The binder covered a mixed surface of helices, strands and loops on an RNA-binding protein from Alkalibacillus. Two tryptophans and a methionine–tyrosine pair offered nonpolar contact there, among several negatively charged glutamates.

Target sequence: MNEDLVKNFWHKFVQENPQLADENTPYTSWAFGSNEEQARELLDLVKSGDKTATCSLYRMYEVEDAPLPTEGEFNVITDWSGNPEAVTRTTDLDIIPFLAVPEDFAEKEGEGDKSYEYWHDAHVEFFTEELKSINEEFEDDLPVVCEQFELLYKE

Starting nanobody: EVKLVESGGGLVQPGGSLRLSCAASGFTSRLLIMGWYRQTPGKQRDLVADITLGGTTDYGDSVKGRFTISRDNTKNTVYLQMNSLKPEDTAVYYCARHNYNTRRGGVYWGQGTQVTVSS

A model of the two together, with the target as the first chain:
């Protein structure tokens, strides 16, 4: 018998914030990164307010047959094991080449010293590993899905 | 329709073994990361083990050396071999499929299979 941790977390959010959403408002649930350590680190950055943007390869949406995000959607963010800790709402979406991602977007991702260089090197490494898993190579003109979001709730 | 179906749970004495299986069906995309998680009532869900498409594994600290995750990519099935079981391993075990850092296609969870370790 499964315990629906995410549904219970959503219930608490809407009870405390009825002006933002109700029980029937659509949402999706997901975790950052590709492992437990990354998911924890990035979620903590969201909860601290340091991370208000995220960037992902467009190619991986195709490979995983996943729908693209849309502006205004609610997200329940979990750790790697599916334990929910935050609610965000997507405020902006752009699909642009990786090499075209502006420095101010990289700063909003909140990683490391928030520099473009740190952000760039971290994402090249991450995207290279993702693409390697499907026998493809990283190129800096690959499209990325750039989302900005606002934190609405955390525990 | 996508499904993850766990099997192989049950009652076993301390020191015993069980082998869990998780069959994935209905996915039109690759199953990049598959894993096993467990939850006892009133507690958070914990990582037991996960495995990438290329075979890289990670284990929760409490199960290292006792549990082994493996996968058969031709059958879209992931396995958990559980040896030297302890009462502390009693939990509902969930199979899951992860995505790499995409907001939609996140984690798909199975319905769970009960493992009970008691004398």
């Amino acid at each position: 018998m499964n315990e629906d941790l995410v549904k219970n977390f959503w219930h608490k959010f809407v009870q405390e914030n009825p002006q933002l959403a109700d029980e029937n408002t659509p949402y999706t649930s997901w975790a950052f990164g590709s492992n437990e350590e990354q998911a924890r680190e990035l979620l903590d950055l969201v909860k601290s307010g340091d991370k208000t943007a995220t960037c992902s390869l467009y190619r991986m949406y195709e490979v995983e047959d996943a729908p693209l995000p849309t502006e205004g959607e609610f997200n329940v963010i979990t750790d790697w094991s599916g334990n929910p800790e935050a609610v965000t709402r997507t405020t902006d979406l752009d699909i642009i080449p990786f090499l075209a991602v502006p420095e101010d977007f990289a700063e909003k991702e909140g990683e490391g010293d928030k520099s473009y260089e740190y952000w760039h090197d971290a994402h090249v490494e991450f995207f290279t590993e993702e693409l390697k898993s499907i026998n493809e190579e990283f190129e800096d003109d690959l499209p990325v899905v750039c989302e900005q979001f606002e934190l609405l709730y955390k525990e | 329709e996508v499904k993850l179906v766990e099997s192989g749970g049950g009652l076993v004495q301390p020191g015993g073994s069980l082998r869990l299986s998780c069959a994935a069906s209905g996915f039109t995309s690759r199953l990049l990361i598959m894993g096993w998680y467990r939850q006892t009532p009133g507690k958070q869900r914990d990582l037991v083990a996960d495995i990438t498409l290329g075979g890289t594994t990670d284990y929760g600290d409490s199960v290292k050396g006792r549990f082994t995750i493996s996968r058969d990519n031709t059958k879209n099935t992931v396995y958990l071999q559980m040896n030297s079981l302890k009462p502390e391993d009693t939990a509902v075990y969930y199979c899951a499929r992860h995505n790499y850092n995409t907001r939609r296609g996140g984690v798909y969870w199975g319905q769970g299979t009960q493992v009970t370790v008691s004398s």

All structures and binding outcomes here were predicted by computer, not measured. Residues are numbered sequentially along each chain, not by an antibody scheme.

At the start, the nanobody's Ile33, Tyr37, Asp50 and His98 gathered around target Trp80, while its CDR3 loop reached target Trp30, Glu64 and Glu130. Each variant was compared with the parent sequence, the best design up to that point.

Asp50Ile + His98Trp + Asn99Met was predicted to bind far worse, and no reliable pose emerged. In the parent sequence, Asp50 hydrogen-bonded to target Trp80, His98 lay against that tryptophan, and Asn99 hydrogen-bonded to target Glu64. Hydrophobic replacements plausibly removed those bonds and crowded the site, though their separate effects were unknown.

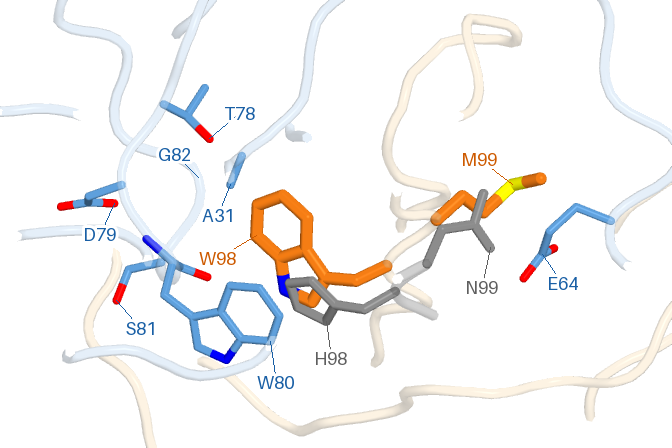
His98Trp and Asn99Met near target Glu64 and Trp80, with old side chains in gray, new ones in orange and target residues in blue. These views use one predicted model apiece and draw its polar contacts as dashes; only those that persist from model to model count as bonds in the text.

Arg30Trp, in CDR1, left predicted binding about the same. The arginine's hydrogen bond to the backbone of target Ile134 gave way to nonpolar contact with target Val63 and Ile134, and CDR3 gained hydrogen bonds. These changes may have balanced out, and the mutation was not kept.

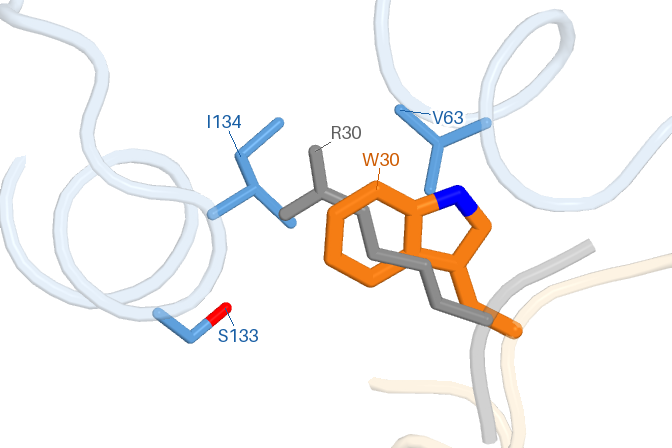
Arg30Trp beside target Val63, Ser133 and Ile134.

His98Tyr, in CDR3, was predicted to weaken binding. Tyrosine still rested on target Trp80, but the pose shifted, and that tryptophan lost its contact with binder Ile33 and its hydrogen bond to binder Tyr37. The larger ring probably disturbed a closely fitted cluster.

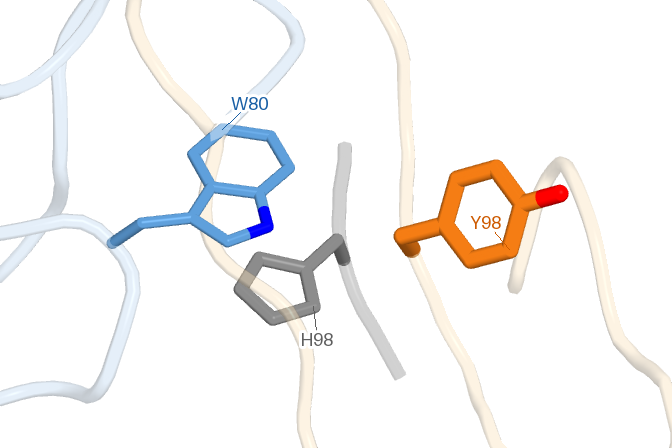
His98Tyr beside target Trp80.

With Thr102Tyr, the nanobody was predicted to bind far worse. This CDR3 threonine had only grazed target Trp30 and Tyr61. Tyrosine may have been too bulky for the loop as it was then arranged, but there was no dependable pose to confirm this.

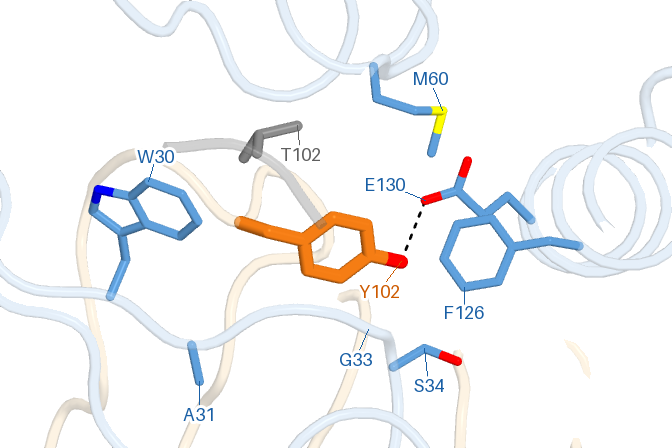
Thr102Tyr near target Trp30, Ala31 and Gly33.

Asp50Tyr + Tyr100His was predicted to weaken binding greatly, leaving the pose uncertain. It replaced both the CDR2 carboxylate bonded to target Trp80 and the CDR3 ring lying against target Ser34, Glu130 and Ser133. Either change could have been responsible.

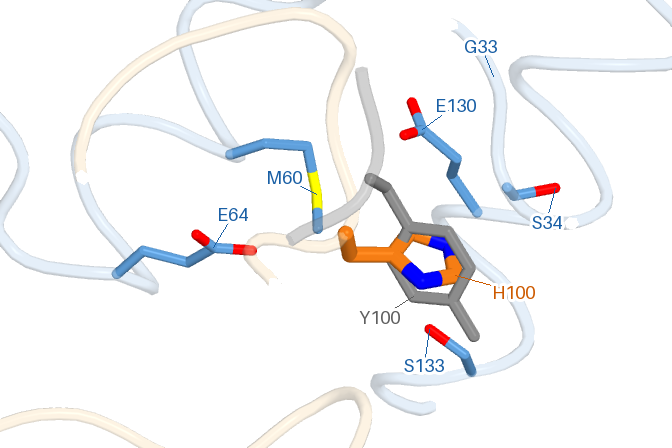
Tyr100His near target Ser34, Glu130 and Ser133.

Asn99Lys + Thr102Tyr + Arg104Ile made little difference to predicted binding and was set aside. Lys99 formed a salt bridge with target Glu64 in place of a hydrogen bond, and Tyr102 settled against target Trp30 and Ala31, so tyrosine could fit in this company. Position 104 moved from target Pro67 to Met60, Tyr61, Glu64 and Ala66. Gains at 99 or 104 may have offset a cost at 102.

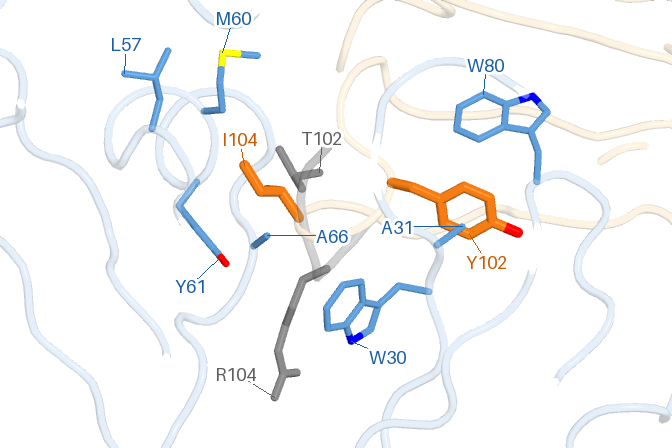
Thr102Tyr and Arg104Ile near target Trp30, Met60 and Tyr61, with the old binder laid onto the new pose.

For Arg30Ser + Tyr100Phe + Asn101Asp, predicted binding was far worse, with no trustworthy pose. Binder Arg30 and Asn101 had hydrogen-bonded to the target backbone at Ile134 and Gly33, respectively, while Tyr100 lay against target Glu130. Aspartate lacks asparagine's side-chain hydrogen-bond donor and brings negative charge to an acidic surface, which offered one possible explanation.

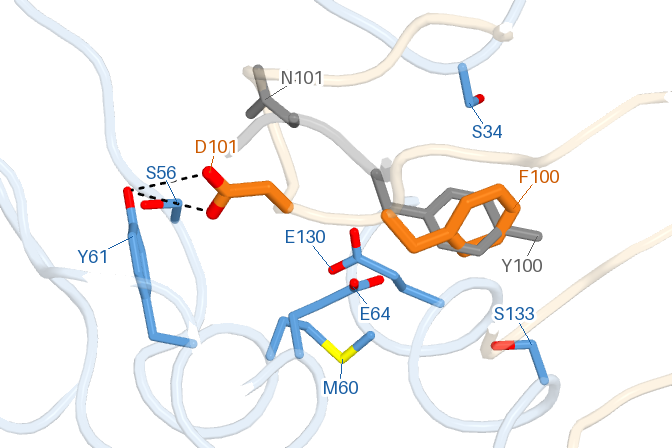
Tyr100Phe and Asn101Asp near target Ser34, Glu64 and Glu130.

Arg30Val + Asn101Gly + Arg104Val was predicted to bind better and became the parent sequence. Val30 lost the bond to target Ile134, and Gly101 traded bonds to target Gly33 for one from its backbone to target Glu130. Where Arg104 had touched target Pro67, Val104 nestled against Met60, Tyr61 and Glu64. A compact hydrophobic side chain plausibly suited the methionine and aromatic ring, although this variant did not isolate its effect.

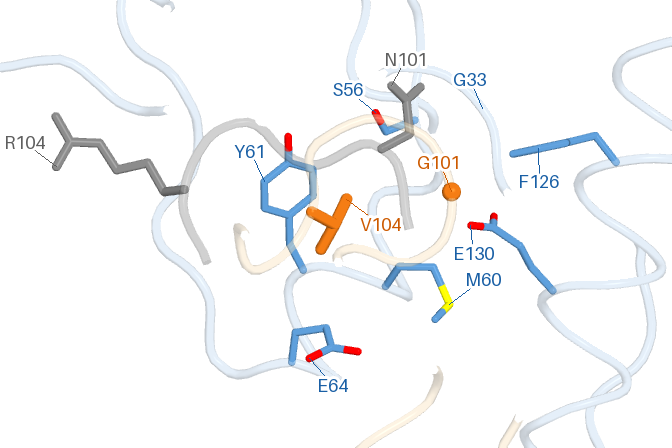
Arg104Val and Asn101Gly near target Met60, Tyr61 and Glu130, with the old binder superimposed on the new pose.

Val30Arg + Thr102Asn was predicted to strengthen binding, and both mutations were carried forward. The restored Arg30 hydrogen-bonded to the backbone of target Ser133. Position 102 gave up packing against target Trp30 and Phe32 and a backbone bond to target Ser56, leaving only light contacts. Binder Asn99 also regained a hydrogen bond to target Glu64, so the benefit may have come partly from the loops resettling.

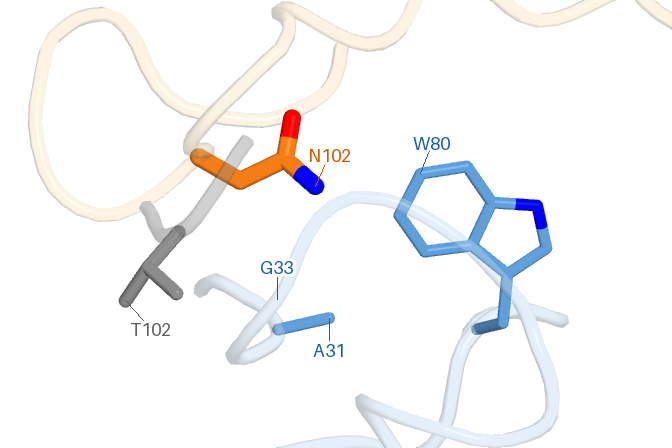
Thr102Asn near target Ala31, Gly33 and Trp80, with the old binder laid onto the new pose.

Arg30Gly + Gly101Gln + Arg103Lys was predicted to bind worse than this new parent sequence. Gly30 lost the bond to target Ser133, while Gln101 added packing against target Ser56, Phe126 and Glu130. Lys103 kept the contact with target Trp30 and the salt bridge to Glu147, but exchanged contact with Pro69 for a hydrogen bond to Tyr61. Arginine's broad, flat end may have fitted better, or glutamine may have been too long.

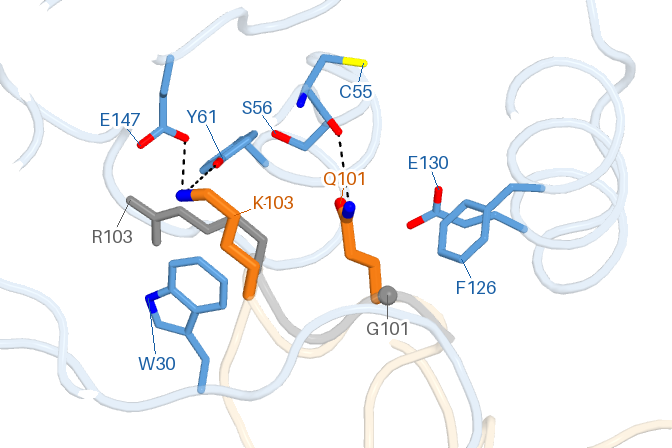
Arg103Lys and Gly101Gln near target Trp30, Tyr61, Phe126 and Glu147.

A large weakening was predicted for Arg30Ser + Asn99Ser + Asn102Thr. The short serines lost the hydrogen bonds to target Ser133 and Glu64. Thr102 gained bonds to the target backbone at Ala31 and Gly33 and pressed against target Trp80, yet these new contacts did not rescue the variant.

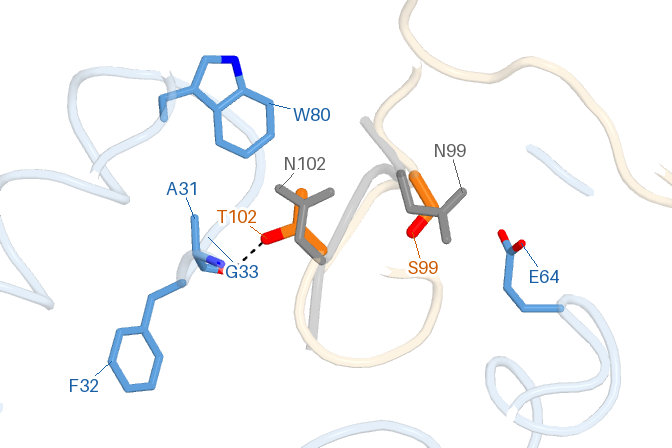
Asn102Thr and Asn99Ser near target Ala31, Gly33, Glu64 and Trp80.

Arg30Gly alone left predicted binding essentially unchanged and was not adopted. It removed the hydrogen bond to the backbone of target Ser133, which therefore seemed dispensable. By inference, the losses in the previous two variants owed more to their CDR3 mutations than to position 30.

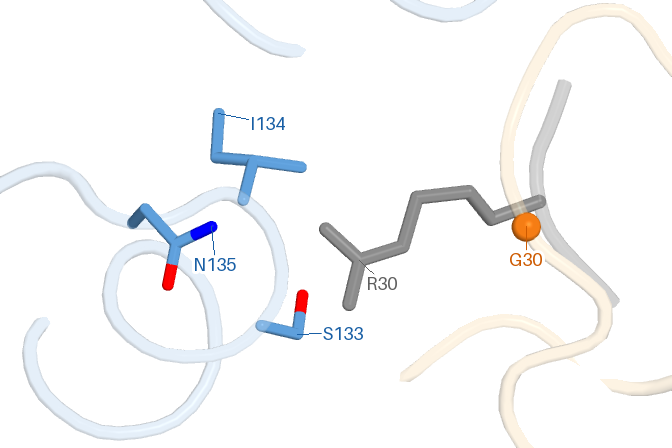
Arg30Gly beside target Ser133, Ile134 and Asn135.

Tyr100Arg + Gly101Asn + Asn102Thr was predicted to bind about as well as the parent sequence, which was retained. Arg100 kept the tyrosine's contacts with target Ser34, Glu129 and Glu130 but lost Phe126. Asn101 reached that phenylalanine and hydrogen-bonded to target Ser56, while Thr102 engaged target Ala31 and Trp80. Gains and losses may have cancelled.

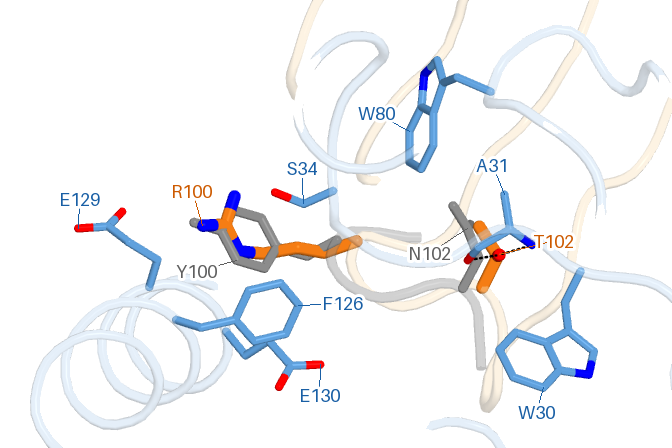
Tyr100Arg and Asn102Thr near target Ala31, Trp80, Phe126 and Glu130.

Gly106Asn, in CDR3, was predicted to weaken binding. Glycine had brushed target Trp30, asparagine only skimmed target Ser29, and binder Arg30 lost its seemingly dispensable bond. These contacts explained little; the loop perhaps needed glycine's backbone flexibility.

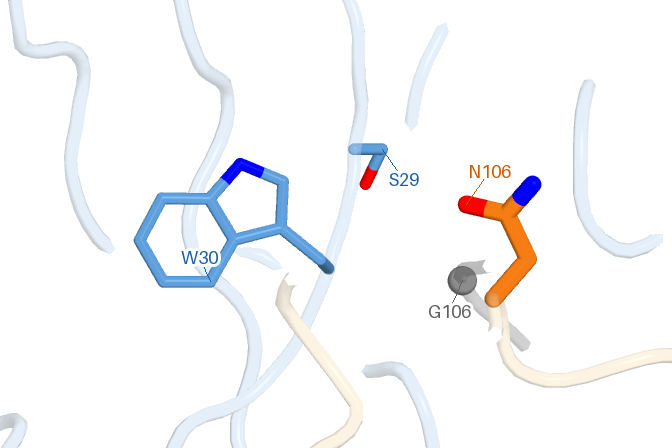
Gly106Asn beside target Ser29 and Trp30.

With Gly101Asn alone, the nanobody was predicted to bind better, and the mutation was kept. Where glycine had made only glancing contacts, asparagine hydrogen-bonded to target Ser56 and lay against target Phe126. Binder Asn102 also gained a bond to the backbone of target Ala31. This suggested that Tyr100Arg, Asn102Thr or both had masked the same benefit earlier.

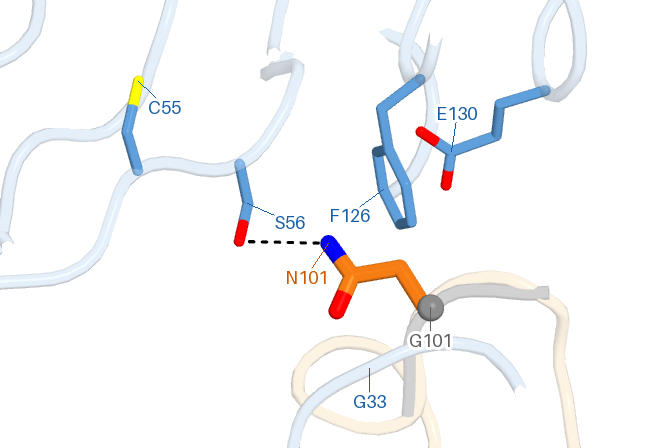
Gly101Asn near target Ser56, Phe126 and Glu130.

That variant was the best overall and was predicted to bind far better than the start. Because binder positions 30 and 101 had returned to their starting residues, the net change was just Thr102Asn + Arg104Val.

Final nanobody: EVKLVESGGGLVQPGGSLRLSCAASGFTSRLLIMGWYRQTPGKQRDLVADITLGGTTDYGDSVKGRFTISRDNTKNTVYLQMNSLKPEDTAVYYCARHNYNNRVGGVYWGQGTQVTVSS

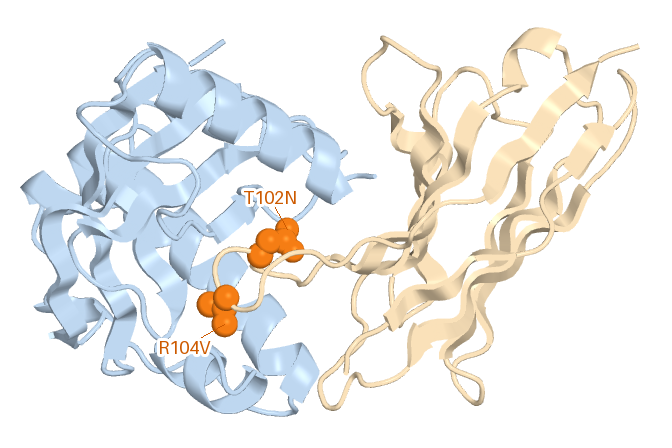
The final complex, with the target in pale blue, the binder in pale orange and the side chains of Thr102Asn + Arg104Val as orange spheres.

The predictions favored a binder that enclosed target Trp80 with Ile33, Tyr37, Asp50 and His98, combining snug packing with hydrogen bonds. In CDR3, they favored a polar side chain at 99 long enough to reach target Glu64, tyrosine at 100 against the target helix bearing Phe126 and Glu130, and asparagines at 101 and 102 to bond with target Ser56 and the Ala31 backbone. Binder Arg103 paired with target Glu147, and a compact hydrophobic residue at 104 covered target Met60 and Tyr61. Several of these preferences rested on combined mutations, whereas His98, Asn101 and Gly106 had support from single changes.

Binder position 30 tolerated residues as different as glycine and tryptophan. The predictions argued against a larger ring at 98 or asparagine in place of Gly106 and, less directly, against losing Asp50, shortening residue 99 or placing negative charge at 101. Tyrosine at 102 was tolerated only when nearby loop residues changed with it.